# A nanobody against the ribonuclease VapC

We started from a 118-residue nanobody, modelled against the bacterial ribonuclease VapC. Every structure and binding outcome here came from computation, and none from measurement. Residues are numbered sequentially along each chain.

The target: MYLVDTNVISEARKGPRANVGVLDFLSEASPGDLYLSVQTIGELRRGVERIRNRGDAPQARLLEDWLDRVLTEYADRILDFDADCAQVWGKLMAPHPQHPIDKQIAAVALIHDLVVVTRNTSDFAGTGVALLDPFQ

The starting nanobody: EVQLVESGGGLVQPGGSLRLSCAASGYTFDNADIGWYRQAPGKGREFVAAISGSGSTWYADSVKGRFTISRDNSKNTVYLQMNSLRAEDTAVYYCAAFLGGDGLGAYWGQGTQVTVSS

Structure prediction before any mutation:
């Protein structure tokens, strides 16, 4: 069971030219085993709106359409950040305040016993979350 | 259900040529992005070539000038023409279809063996 981070989902969007390790991970994992956090959805939306704010409406529309497909495909596998997650997050932040959003993602993964799939495994150091870097 | 079938693999001498085919059933390729990948024994899978729905192409540096990807939407098929084959091109070759243009909905074939040997 996997919690897929923003950098992996964004890489997958590249299609045939995506990192082959990411493509291999996605081809081998069962679709029902892949989860997203609300933080990842927020980061993807931020990316869309950043492009829109720069004035590139056509590219923003293309990314928005893609994000809508992600939301539809994962509609039942997007995990909320509730009070239990917030308590774990507070524990993770007390000794090491760096990477607060990544630690929120780690908190979700710890609550649900998920492996975080990410390029940036060092950003999760000290959290005790299980990690997988699929990038080759 | 989308199914992809690779064909055209085989044994060939160095300097020879093969043409691989990737035929789809259960889906019409007309706008899909299609990629060719290969996996040599003991190595990870690697990108070889891709063609977009609009006909744009991309190649790995190791195959540029030797391999050509093309599509024939009337036959629902993508081809990989492989010329000037070398021993290091020996691998199982896979095609993948990227429905919606991304890797989240990719479909993979089962592969065809290409062996380049004297």

The nanobody met the target with its framework as well as its CDR loops. Its D33, Y37, A50 and F98 gathered around P16 in a loop of the target, and its W58 lay against the neighboring R17. Framework residue R45 formed a salt bridge with the target's D24.

CDR3 reached across the target's helices. There G100 hydrogen-bonded through its backbone to the target's R69, D102 engaged the target's R13 and W66, and L104 rested on the target's A12 and L26. From here, each step added mutations to the best design so far.

## CDR3 and the helical face

We began with I34L+G100D+G103L, which was predicted to weaken the association relative to the starting design. The binder's D100 gained a salt bridge with the target's R69, and L103 leaned on the target's R69 and V70. But the backbone hydrogen bond from position 103 to the target's A12 disappeared, as did D102's hydrogen bond to the target's W66 and L104's contact with A12. L34 made no lasting contact. The new salt bridge apparently could not pay for the disturbed loop, and we kept the starting design.

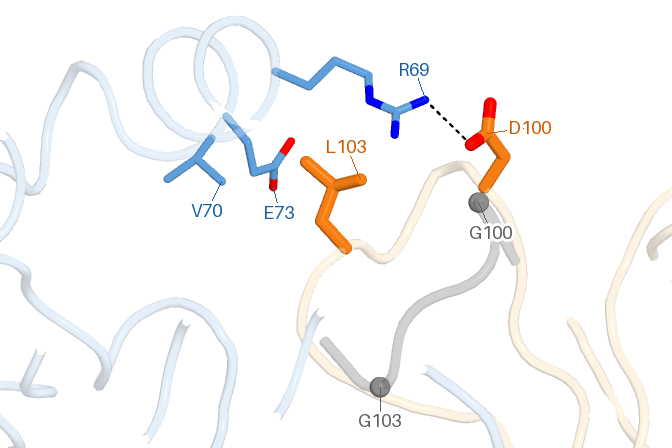
G103L and G100D near the target's R69, V70 and E73, with the old binder laid onto the new pose, old side chains in gray, new ones in orange and target residues in blue. Throughout, dashed lines are the polar contacts of just the one model drawn; the text goes by what most predictions agree on, which may be fewer bonds.

For the D102H+G103P variant, the predicted affinity improved. The binder's P103 settled against the target's R69, V70 and E73, while H102 gave up the aspartate's contacts and only grazed E73. L104 left the target's A12 and L26, and now lay against its I9 and Y74. Proline restricts a backbone that glycine leaves flexible, so it may have steadied this arrangement, though we cannot separate it from the histidine. This became the best design so far.

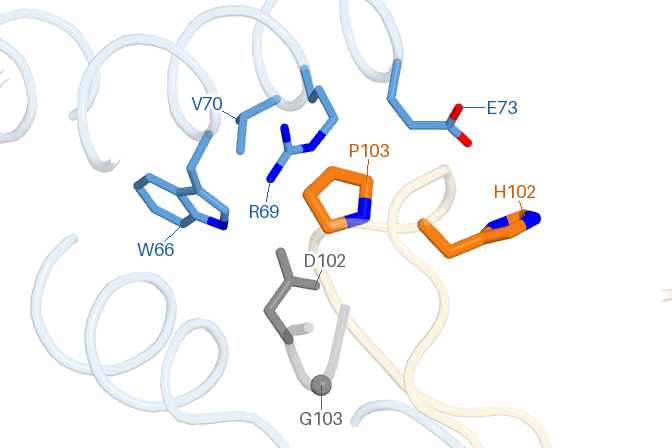
G103P and D102H near the target's W66, R69, V70 and E73, with the old binder laid onto the new pose.

So here was the deal with F98L+H102A+P103L: it was predicted to bind about the same. The binder's L98 touched the target's G15, P16 and L23, just as phenylalanine had, and A102 contributed little. The pose shifted, and L103 reached the target's I9, W66 and Y74, while L104 lost I9 and Y74. One leucine had largely replaced another on that patch, which may explain the even trade. We did not keep these mutations.

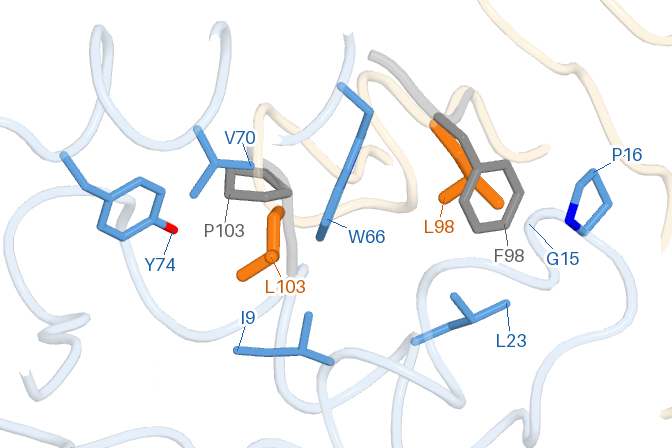
P103L and F98L with the target's I9, G15, P16, L23, W66, V70 and Y74, the old binder laid onto the new pose.

## The target's loop and the helix beside it

The predicted effect of D33I+W58D+A106V on affinity was beneficial. The binder's I33 offered the target's P16 a nonpolar partner in place of a charged one. D58 formed a salt bridge with the target's R17, where tryptophan had simply leaned against it. And V106, at a position that had made no stable contact, nestled against the target's L23 and L26 and hydrogen-bonded through its backbone to the target's S27. Framework residue F47 also joined in at the target's P16 and R17. Each mutation made chemical sense, but none could be credited alone. We carried all three forward.

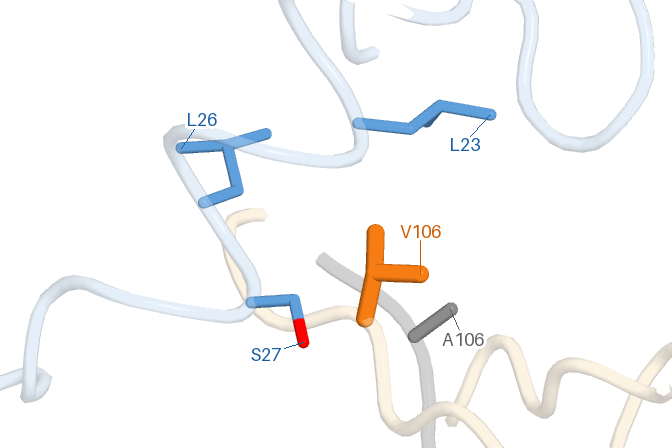
A106V beside the target's L23, L26 and S27.

## Around the target's R69 and E73

Relative to that design, G100V+H102R did not appreciably alter the predicted association. The binder's H102, which by now hydrogen-bonded to the target's E73, became an arginine that formed a salt bridge there and touched the target's P31. Meanwhile V100 lost the backbone hydrogen bond to the target's R69. Perhaps gain and loss cancelled, or perhaps neither mattered much. The best design so far stayed as it was.

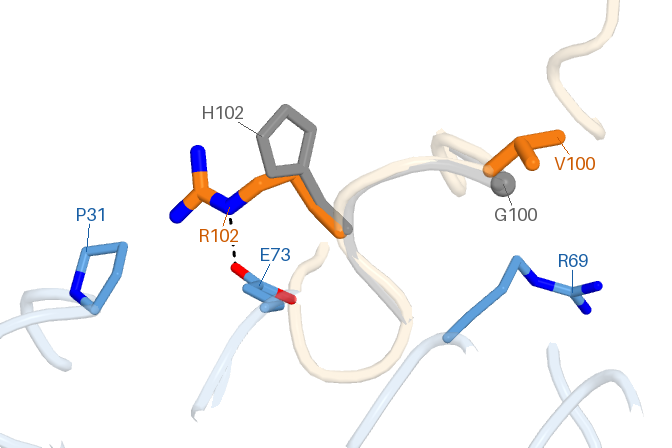
H102R and G100V near the target's P31, R69 and E73.

For Y59R+G101R, the computed affinity held steady. The binder's position 59 bonded to the target's R17 through its backbone, which arginine could do as well as tyrosine. R101, like the glycine before it, only skimmed the target's E73, so an opposite charge nearby did not guarantee a salt bridge. Neither mutation was retained.

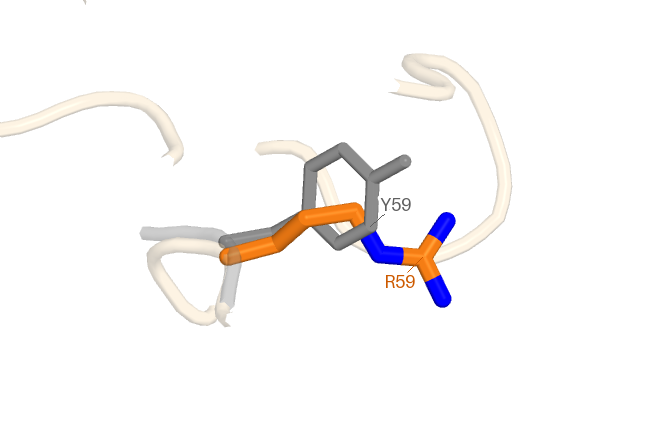
Y59R, with no target residue close enough to be drawn.

## The tip of CDR3 and its neighbors

Then came D58W+G100R+L104P, and this variant was predicted to bind far worse. The binder's W58 gave up the salt bridge with the target's R17, and R100 found no steady partner. Leucine 104 had been seated among the target's I9, W66 and Y74, whereas proline only brushed the target's A12 and L26. Next door, P103 lost the target's W66, R69 and V70, although H102 picked up W66 and R69. Losing that nonpolar seat was a plausible cause, but the other mutations may have contributed. We set the variant aside.

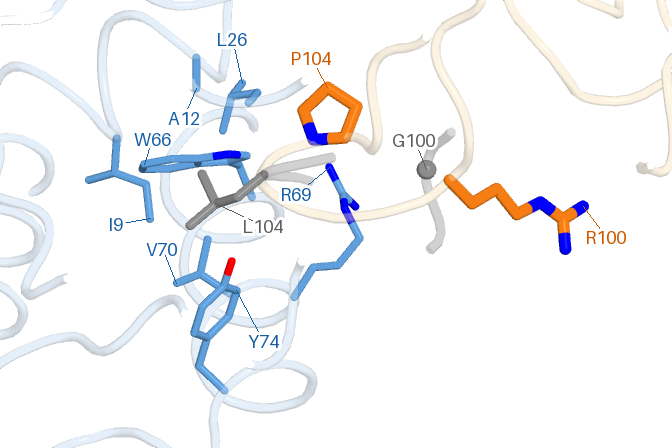
L104P and G100R with the target's I9, A12, L26, W66, R69, V70 and Y74.

For A32I+G100V+G105D, the expected effect on affinity was favorable, and here the contacts did not tell us why. The binder's I32 had no lasting contact, V100 lost the backbone hydrogen bond to the target's R69, and D105 put a negative charge near the target's negative E73. Replacing two glycines might have stiffened CDR3, but that is conjecture. This became the best design so far.

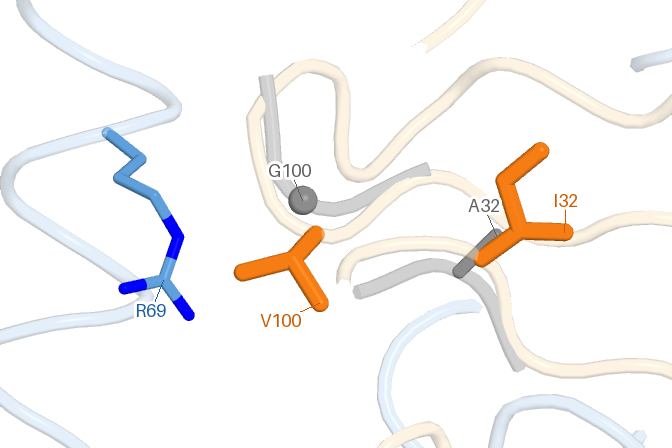
G100V and A32I, with the target's R69.

Against the new best design, N31L+D105S left the modelled association essentially unchanged. The binder's position 31 made no stable contact with either side chain. S105 removed the like-charge pairing and lightly touched the target's P31 and E73. Since that brought no gain, the repulsion had probably been mild. We stayed with N31 and D105.

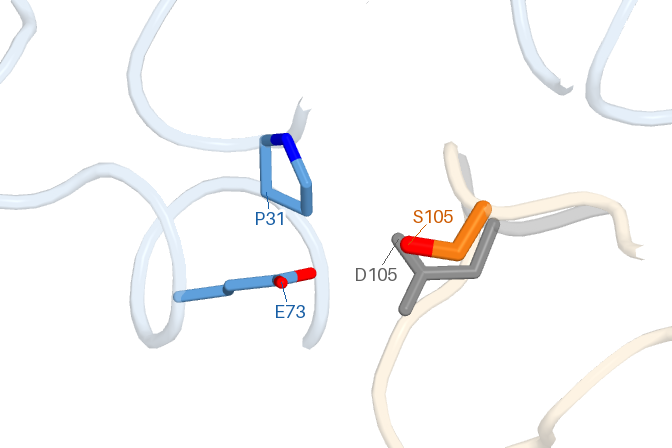
D105S near the target's P31 and E73.

With F98N+L104Y+V106A, the predicted affinity declined sharply. The variant could not be placed reliably on the target, so we could only ask what had been taken away. The binder's F98 had covered the target's G15, P16 and L23; L104 had met its I9, W66 and Y74; and V106 had met its L23, L26 and S27. Making one polar, one bulkier and one smaller probably removed too much nonpolar fit at once. We dropped the variant.

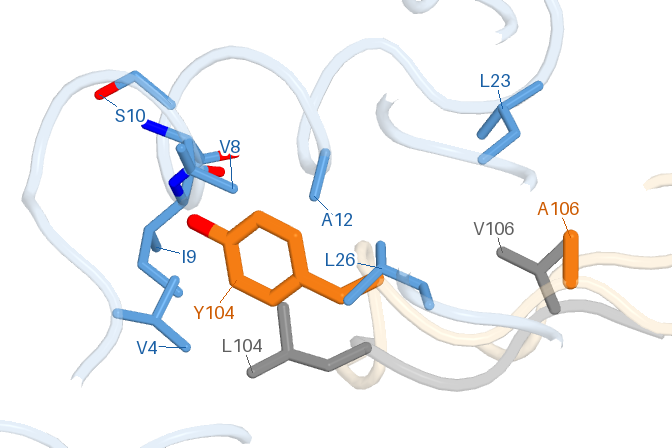
L104Y and V106A laid onto the earlier design's pose, with target residues including I9, A12, L23 and L26.

So what about Y59R+L104Y? It was predicted to bind worse. The binder's R59 kept its backbone hydrogen bond to the target's R17, and that mutation had seemed harmless earlier, so suspicion fell on the tyrosine. Y104 left the target's I9, W66 and Y74 for its G15. P103 again lost the target's W66, R69 and V70, with H102 moving into its place. The larger, partly polar ring seemed not to fit where leucine had, and we kept the best design so far.

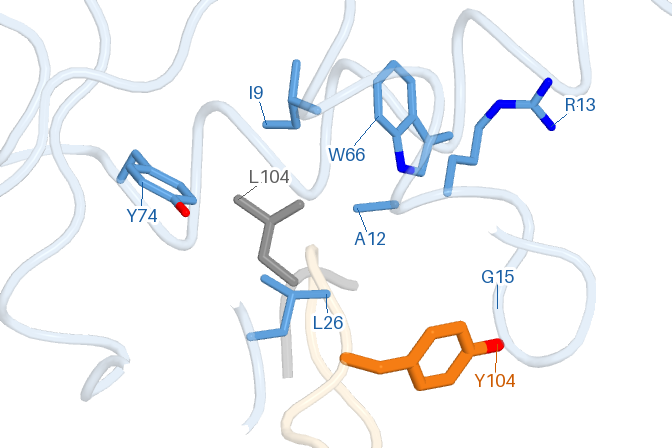
L104Y with target residues including I9, G15, W66 and Y74.

The computed effect of I33L+D58N+P103W on affinity was strongly detrimental. The binder's L33 still touched the target's P16, and N58 traded the salt bridge with the target's R17 for a hydrogen bond. W103 spread over the target's I9, A12, W66 and V70, while L104 lost W66. The big ring may have crowded its neighbor; broad contact by one side chain did not ensure a better interface. These mutations were discarded.

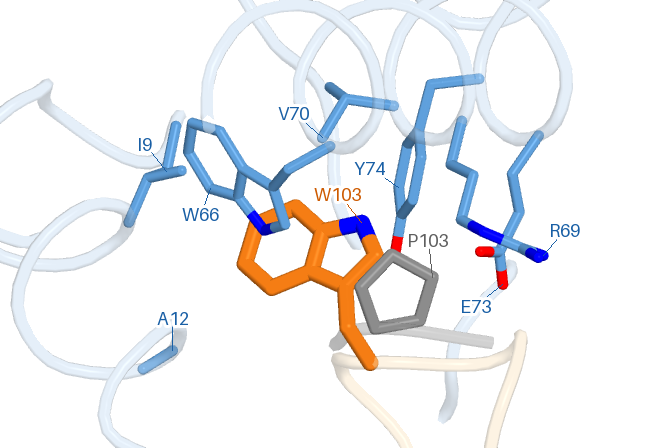
P103W with target residues including I9, A12, W66, R69 and V70.

## The edges and center of the CDR3 patch

Relative to the best design so far, V100Q+G101K made no real difference to the predicted association. The binder's Q100 restored the backbone hydrogen bond to the target's R69 and lay against that residue, while K101 hardly reached the target's E73. That hydrogen bond, it seemed, was worth little. We kept neither mutation.

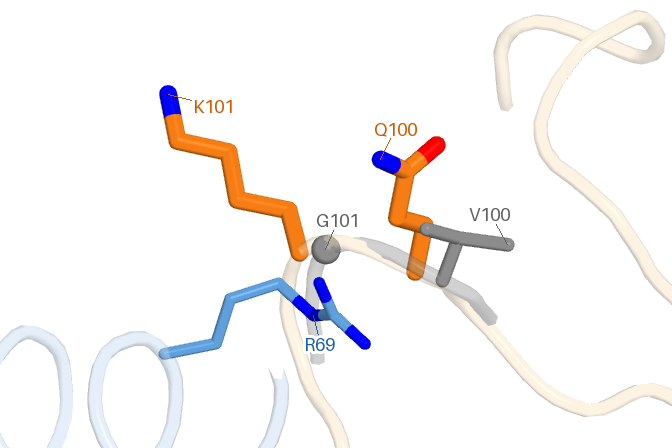
V100Q and G101K, with the target's R69.

For D58N+Y59S+D105E, the expected affinity stayed level. The binder's N58 hydrogen-bonded to the target's R17, and S59 preserved the backbone bond to it. E105 touched the target's P31 and remained near its like-charged E73. So the salt bridge at 58 looked dispensable, which pointed to P103W as the likelier culprit when D58N had appeared before. The best design so far stood.

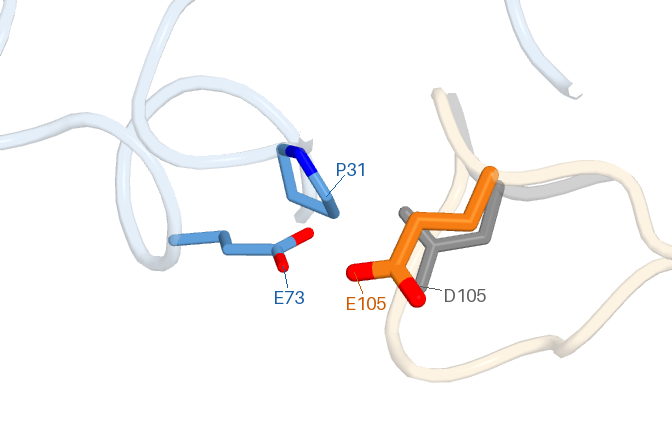
D105E near the target's P31 and E73.

And here was the deal with V100I+L104I: the prediction was for worse binding. The binder's I100 regained the backbone hydrogen bond to the target's R69. I104 kept the target's I9 and Y74 and added its L26, but lost its W66. Isoleucine is the same size as leucine but branches closer to the backbone, so shape may have mattered, although the mutation at 100 could share the blame. We did not adopt the pair.

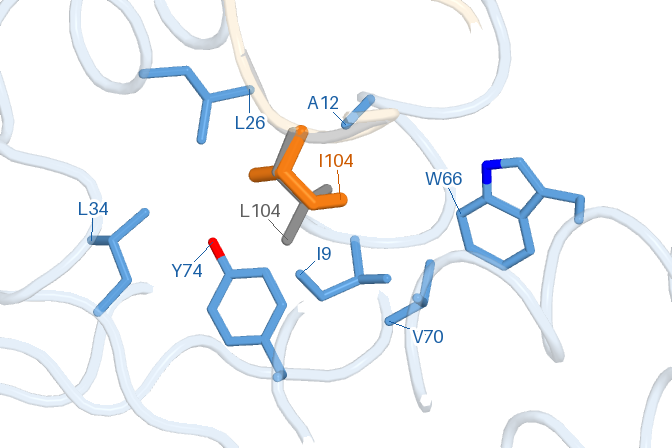
L104I with target residues including I9, L26, W66 and Y74.

## The whole interface

The best design overall carried A32I+D33I+W58D+G100V+D102H+G103P+G105D+A106V. It had a confidently modelled interface and was predicted to bind far better than the start.

Its sequence: EVQLVESGGGLVQPGGSLRLSCAASGYTFDNIIIGWYRQAPGKGREFVAAISGSGSTDYADSVKGRFTISRDNSKNTVYLQMNSLRAEDTAVYYCAAFLVGHPLDVYWGQGTQVTVSS

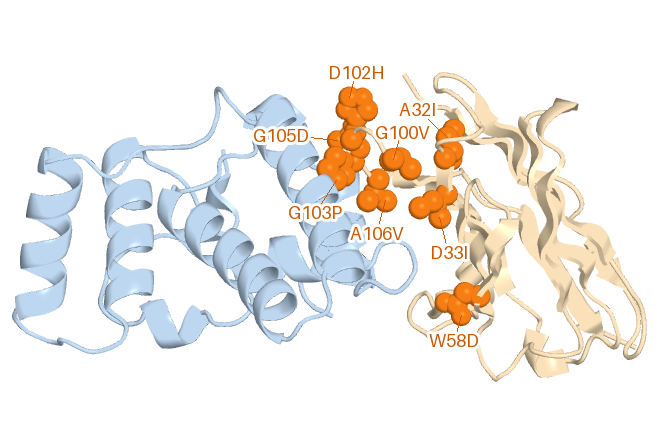
The final complex, with the target in pale blue, the binder in pale orange and side chains that differ from the start as orange spheres.

So what does this target want? The predictions favored well-fitted nonpolar side chains in CDR3: leucine at 104 against the target's I9, W66 and Y74, proline at 103 against its W66, R69 and V70, and valine at 106 against its L23 and L26. Around the target's P16, they favored a nonpolar cradle built from the binder's I33, Y37, F47, A50 and F98, with leucine apparently tolerated at 98.

Polar contacts completed the interface. Aspartate or asparagine at the binder's 58 suited the target's R17, and histidine or arginine at 102 suited its E73. The binder's R45 and W108, never varied, engaged the target's D24. Binder positions 31, 59, 101 and 105 accepted the alternatives tried, and extra positive charge near the target's E73 brought no predicted gain.

As for what to avoid, the predictions argued against tryptophan at 103, against stripping the nonpolar contacts at 98 and 106 while changing 104, and above all against replacing L104. Although it was never mutated alone, every variant that replaced it was predicted to bind worse.